Reshaping a nanobody against a Herbaspirillum ASCH domain protein

A flexible, oily methionine opens the target's chain, and several nanobody side chains gather around it. The target is an ASCH domain-containing protein from Herbaspirillum, and the methionine sits beside hydrophobic strands and acidic loops. All structures and binding outcomes here are computational predictions, not measurements, so experiments might tell a different story.

The target sequence, which may be one domain of the protein: MSILVLNLKRIYFDSIRIGTKGEEYRLCTPYWQKRLAGRDYDAIEIRLGYPANHELEKIMLFAWHGYRRTKLTHPHFGPEEVEVYAIDLSERLS

The starting nanobody: QVQLVESGGGLVQAGGSLRLSCGASGTNFYILGEGWYRQASGKQRELVASIKNRRKTNYADSVKGRFTISRDNAKNTVYLQMNSLKPEDTAVYYCKADVWEIGGVYDYWGQGTQVTVSS

Predicted structure:
Amino acid sequence: MSILVLNLKRIYFDSIRIGTKGEEYRLCTPYWQKRLAGRDYDAIEIRLGYPANHELEKIMLFAWHGYRRTKLTHPHFGPEEVEVYAIDLSERLS
Amino acid sequence: QVQLVESGGGLVQAGGSLRLSCGASGTNFYILGEGWYRQASGKQRELVASIKNRRKTNYADSVKGRFTISRDNAKNTVYLQMNSLKPEDTAVYYCKADVWEIGGVYDYWGQGTQVTVSS
Repeated sequence: MSILVLNLKRIYFDSIRIGTKGEEYRLCTPYWQKRLAGRDYDAIEIRLGYPANHELEKIMLFAWHGYRRTKLTHPHFGPEEVEVYAIDLSERLS
Repeated sequence: QVQLVESGGGLVQAGGSLRLSCGASGTNFYILGEGWYRQASGKQRELVASIKNRRKTNYADSVKGRFTISRDNAKNTVYLQMNSLKPEDTAVYYCKADVWEIGGVYDYWGQGTQVTVSS
């Protein structure tokens, strides 16, 4: 069993938790290409920062449905358009 | 903490059928995958059937077409329907679950249930 763990800032974590954000973005870098391309994860664990294990409300589990490549502008990445992996967070498990 | 409880084993004549059940209980967990394993006397434990992500099934060649793994998601219960049973299917059958709990992914095993197939 393999789990993709993603650590997020509060604003993005909260948007995912309430359902207004259905994807998580990572820049198309060699690091993320290696972690995502050809991988068949069993689930995605979304963490608010780096919580302790007993901080249950800061951790969510999602099904792995892969990702897509796209270009976008986003305040987090600066003013210019960047290419990102958009990781699918459409199905929350826990 | 997760507990697995098997049921449905017993004595059956060759050609007969049995249905094994394995119920999972506990708090704050999510089952990522389940499997049925068997161990005949004097042999190593072997995988019989598995179900991953609640839908991806796999079977040992010796049971394909005769055994079916399935689950009831609402009850967190996995089943093994065993048809056309043969004496060589005689073994202790164990359920296994791969479980996400906050803090990690852990394997849990049931206590096992005896299946005996008489000729």

Residues are numbered sequentially along each chain, without an antibody numbering scheme. Each mutant is built on the current lead, the best design so far, and compared with it.

The first mutant is R54N+I102G. The binder's R54, in CDR2, has no lasting contact, while I102, in CDR3, rests against the target's N53, L56 and I59. The pair scores far below the starting design, and the model cannot place it reliably. Glycine removes a hydrophobic side chain and loosens the loop, though either swap could be responsible.

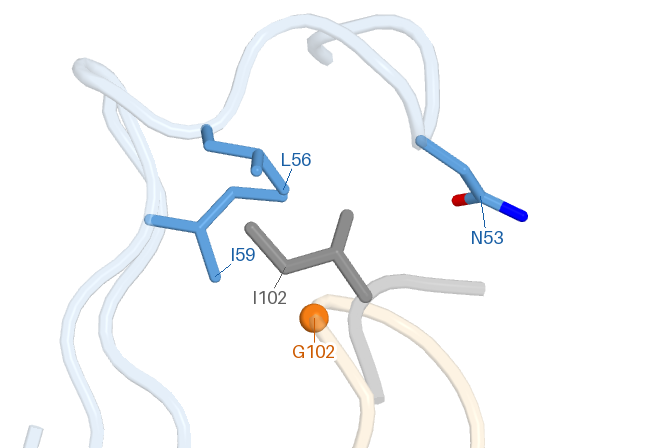
I102G beside target N53, L56 and I59, with the old side chain in gray, the new in orange and target residues in blue. Only one of the repeated predictions is pictured each time, with dashes for its possible hydrogen bonds; the text follows the consensus of the predictions, so the two can differ.

L32I+D98S changes a CDR1 leucine and a CDR3 aspartate that both lie against the target's M1. It is predicted to diminish binding sharply, leaving no dependable pose. Branching nearer the backbone at 32 and shortening 98 may each disturb the pocket around the methionine.

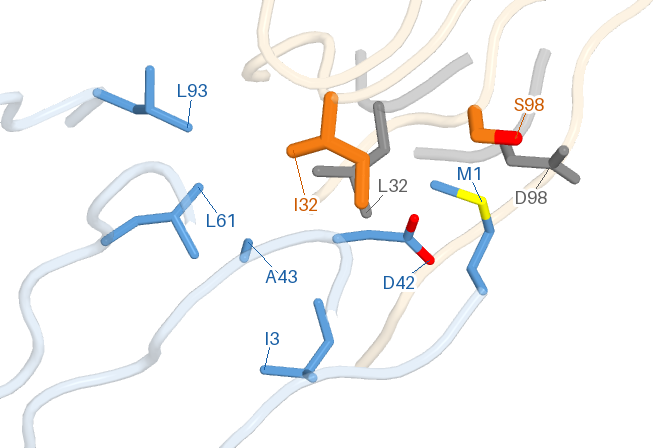
L32I+D98S with target M1, I3, D42 and nearby residues.

Next comes N53A+I102N. The binder's N53, in CDR2, only grazes target D42, and I102 has its contacts with target N53, L56 and I59. This mutant lands far below the lead, its position uncertain. A polar amide may suit the leucine and isoleucine surface poorly, but the alanine's share is unknown.

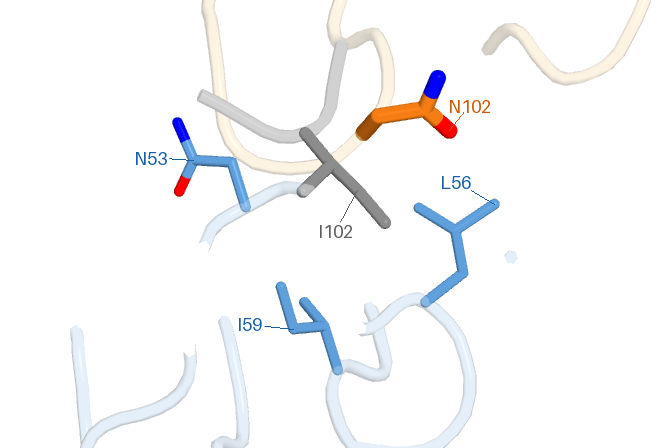
I102N near target N53, L56 and I59.

L32N+W100Y alters the leucine on target M1 and the CDR3 tryptophan, which hydrogen-bonds to target E45 and lies across E45, I59 and L61. Predicted binding falls steeply, and no clear pose emerges. Tyrosine covers less surface and moves the hydrogen-bond donor, while asparagine puts a polar group beside the methionine. Either could hurt.

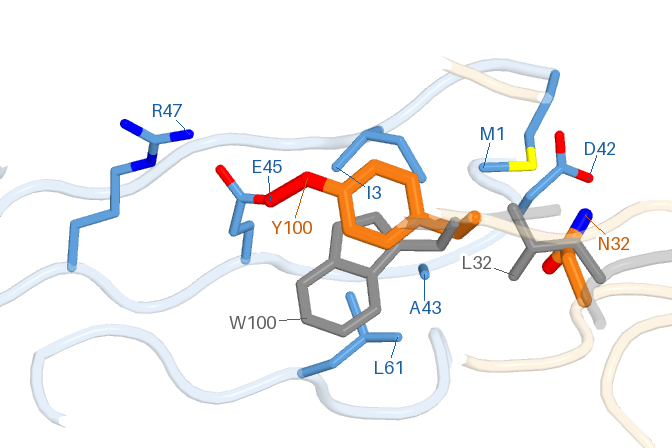
L32N+W100Y among target M1, I3, E45, R47 and L61.

R54N now appears alone, replacing the CDR2 arginine that holds no stable contact. It scores far below the lead and cannot be placed with confidence. The contacts do not explain this, although losing positive charge against an acidic site is one possibility.

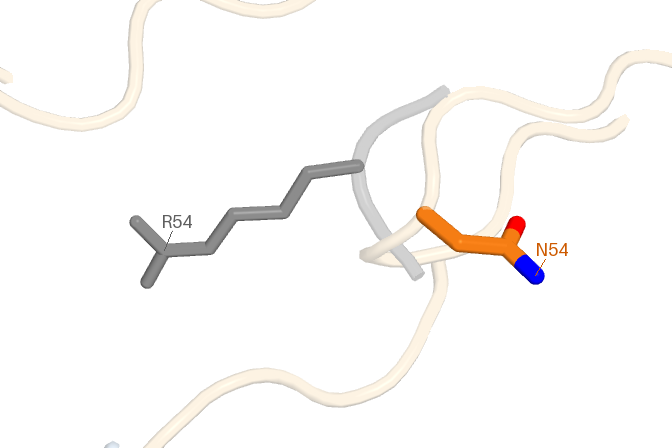
R54N overlaid on the earlier design's pose, with no target residue close enough to draw.

W100I+I102T changes the tryptophan over target E45, I59 and L61 and the isoleucine beside target N53, L56 and I59. The pair is predicted to diminish binding greatly, and its pose is unresolved. Isoleucine cannot donate the hydrogen bond to E45, and both swaps shrink CDR3's hydrophobic face.

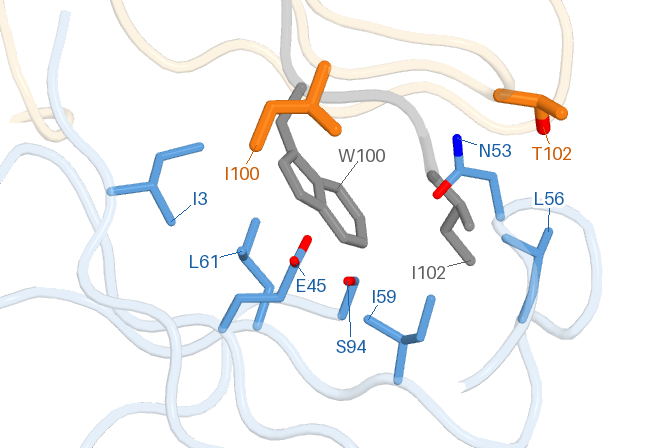
W100I+I102T with target E45, N53, L56, I59 and L61.

L32D puts an aspartate in place of the leucine touching target M1. The score drops far below the lead's, with no trustworthy placement. A carboxylate is probably costly to bury against methionine, particularly with target D42 nearby.

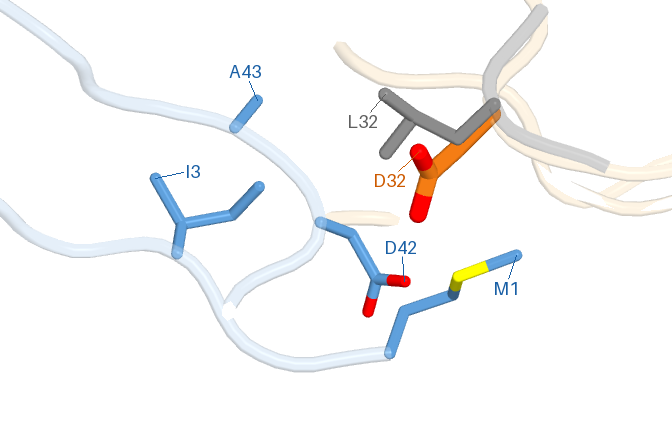
L32D overlaid on the earlier design's pose, near target M1, I3, D42 and A43.

L32F offers target M1 an aromatic ring in place of that same leucine. It too scores far below the lead and finds no settled pose. Hydrophobicity alone is apparently not enough here, and the space may call for leucine's size and shape.

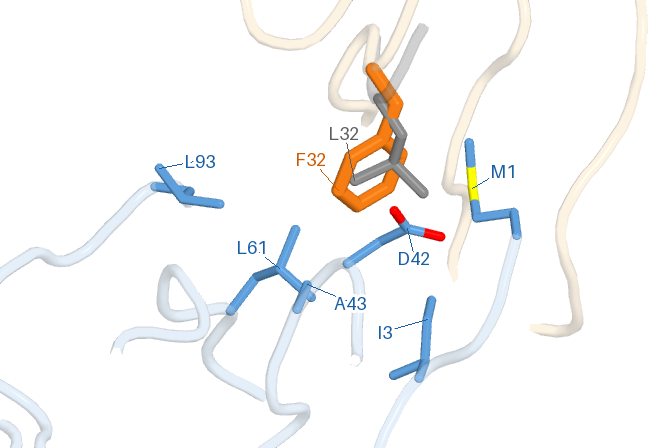
L32F beside target M1, I3, A43 and L61.

In Y30M+G103Q, the CDR1 tyrosine being replaced leans on target L61, L93 and S94, and the CDR3 glycine just brushes target N53. The prediction is a large loss of binding, with the nanobody's position in doubt. Methionine lacks the flat ring, and glutamine may restrict a turn that glycine allows. Their effects cannot be separated.

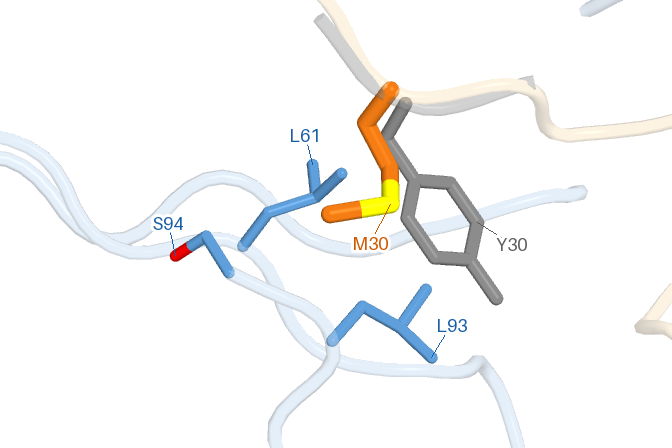
Y30M with target L61, L93 and S94.

I102A+V105P takes on the isoleucine by target N53, L56 and I59 and a CDR3 valine that meets target M1 and I3. This mutant falls far below the lead, again without a reliable pose. Alanine has little reach and proline constrains the backbone, so either might pull CDR3 off the surface.

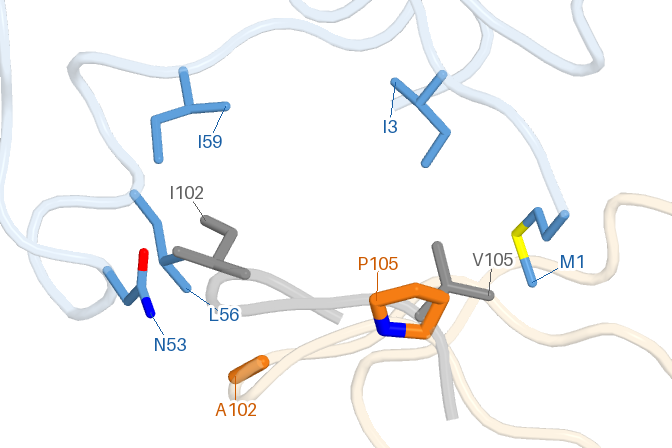
I102A+V105P near target M1, I3, N53, L56 and I59.

Y30T is a single swap of the tyrosine resting on target L61, L93 and S94. It scores below the lead, a plain loss but milder than the earlier ones, and its placement is also uncertain. Threonine is probably too small to cover the leucines as the ring does.

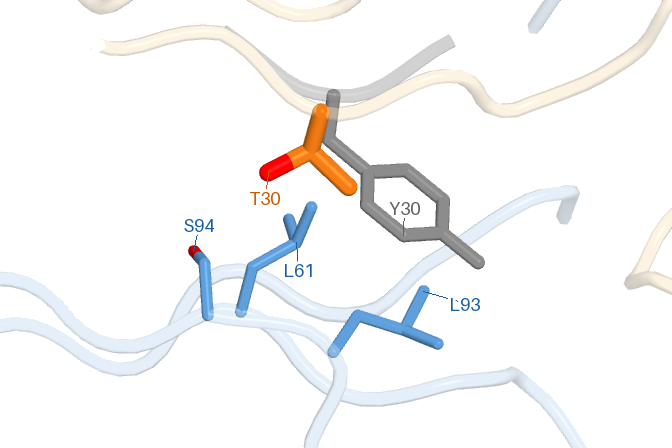
Y30T next to target L61, L93 and S94.

R54N+G104R changes the CDR2 arginine and a CDR3 glycine, neither of which keeps a regular contact with the target. The pair is predicted to boost binding and becomes the current lead. Binder N54 hydrogen-bonds to the backbone of target W64, while R104 only skims target N53. Elsewhere, binder K52 leaves target M1 and adds a salt bridge to D40, and binder N53 gains a hydrogen bond to the backbone of target D42 and contact with L93. Binder I102 loses target I59 and now sits against H54 and L56.

Since R54N alone scores poorly, its value seems to depend on G104R, which is never tested by itself. The new arginine may restore the lost positive charge or reshape CDR3, letting CDR2 settle closer. Its own faint contact explains little.

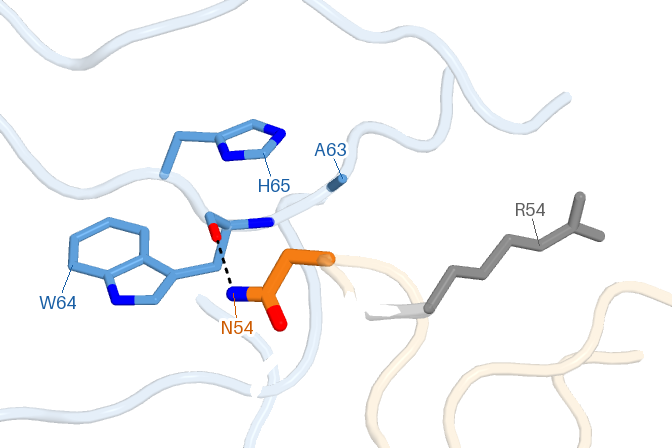
R54N near target A63, W64 and H65, with the earlier binder overlaid on the new pose.

With both swaps carried forward, K52R replaces the CDR2 lysine that forms salt bridges with target D40 and D42. It scores far below the current lead, and the pose becomes unreliable. The charge is unchanged, so arginine's longer, broader tip may simply fit these aspartates less well.

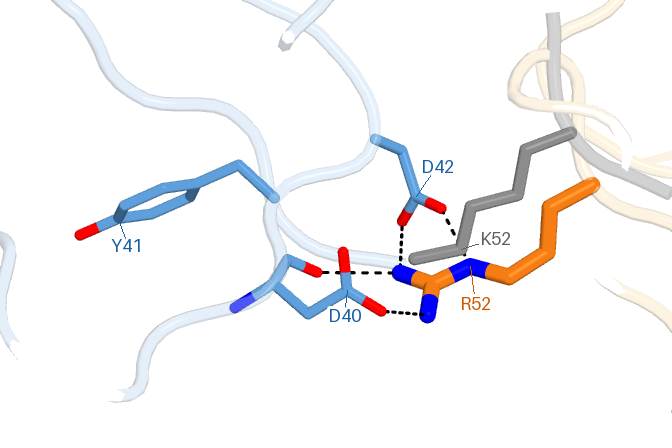
K52R with target D40, Y41 and D42.

N53D changes the binder asparagine that hydrogen-bonds to the backbone of target D42 and touches A63 and L93. The swap is predicted to diminish binding heavily, and the model settles on no placement. Aspartate has nearly the same shape, but it lacks the amide donor and brings negative charge to an acidic loop, a likely source of the loss.

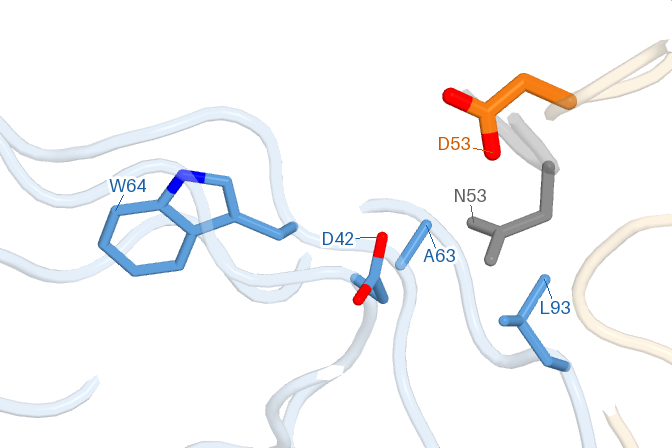
Binder N53D among target D42, A63, W64 and L93.

L32D+I102V combines swaps at the leucine on target M1 and the isoleucine on target H54 and L56. The result is far below the lead, with no convincing pose. L32D already scores poorly alone in the starting design, so this says little about valine.

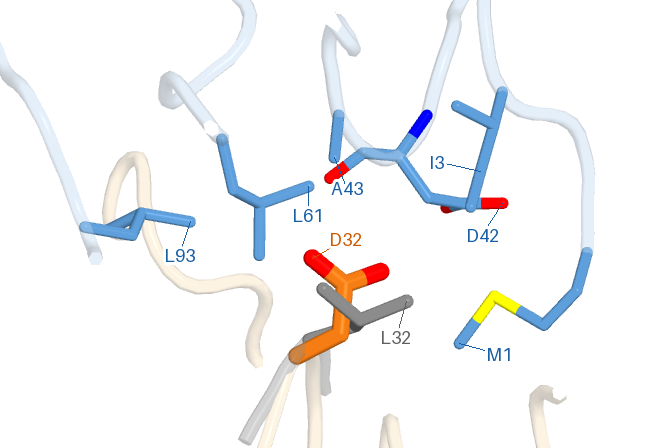
L32D overlaid on the earlier design's pose, with target M1, I3, D42 and nearby residues.

I102M changes only that isoleucine against target H54 and L56. It scores above the current lead and takes its place. Methionine touches the same residues, so the contacts alone do not account for the gain. Its longer, unbranched side chain may adapt more closely to them while staying hydrophobic.

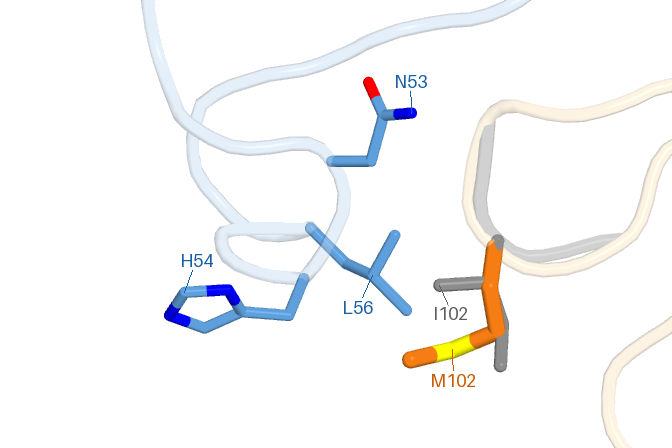
I102M beside target N53, H54 and L56.

On that background, K52N+W100H replaces the lysine paired with target D40 and D42 and the tryptophan over target E45, I59 and L61. Predicted binding drops sharply, and the pose is unclear. Asparagine cannot form salt bridges, and histidine offers a smaller, more polar ring, so both may contribute.

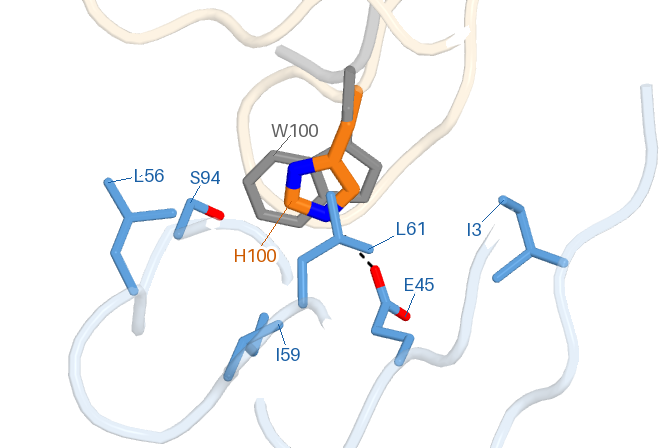
W100H with target I3, E45, I59 and L61.

L32E+N53H alters the leucine on target M1 and the binder asparagine that bonds to the backbone of target D42 and touches L93. It scores far below the lead and has no dependable placement. Glutamate puts a charge by the methionine, and histidine may be too bulky to keep the asparagine's hydrogen-bond geometry. Neither is tested alone.

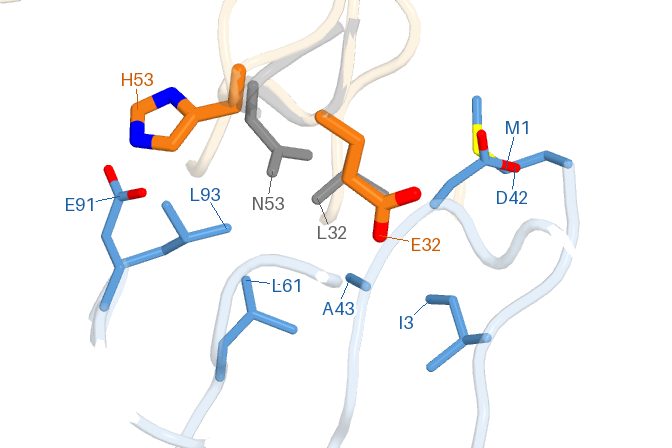
L32E+N53H overlaid on the earlier design's pose, near target M1, D42, A63, E91 and L93.

The best design overall carries R54N+I102M+G104R. It scores far above the starting nanobody, though its predicted interface is only moderately confident.

Its sequence: QVQLVESGGGLVQAGGSLRLSCGASGTNFYILGEGWYRQASGKQRELVASIKNNRKTNYADSVKGRFTISRDNAKNTVYLQMNSLKPEDTAVYYCKADVWEMGRVYDYWGQGTQVTVSS

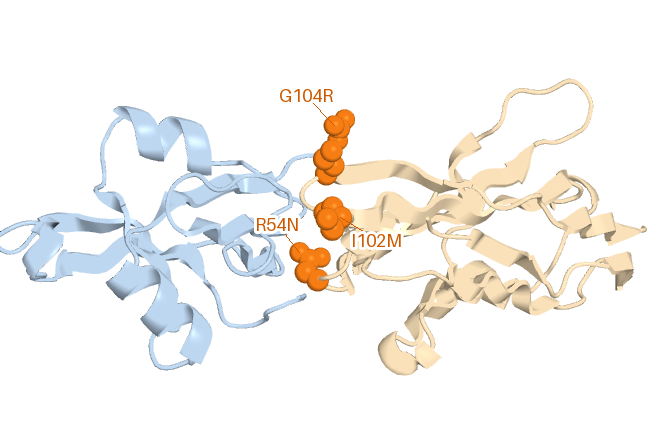
The final complex, with the target in pale blue, the binder in pale orange and side chains changed from the start as orange spheres.

For this target, the predictions favor a hydrophobic center bordered by positive charge and backbone hydrogen bonds. Binder L32, D98 and V105 surround target M1, with V105 also reaching I3. Binder Y30 lays a ring on target L61, L93 and S94, and W100 covers I59 and L61 while donating a hydrogen bond to E45. At binder position 102, a flexible methionine suits target H54 and L56.

In CDR2, the predictions favor lysine at 52 for target D40 and D42, and asparagines at 53 and 54 for the backbones of target D42 and W64, the latter together with arginine at 104. Binder R55 and K56 add salt bridges to target E91 and D40, though neither position is varied.

The predictions argue against negative charge at binder positions 32 and 53, phenylalanine at 32, threonine at 30, arginine at 52, and R54N on its own. Replacing W100, D98 or V105, or shrinking 102, also looks unfavorable, but that evidence comes only from paired swaps.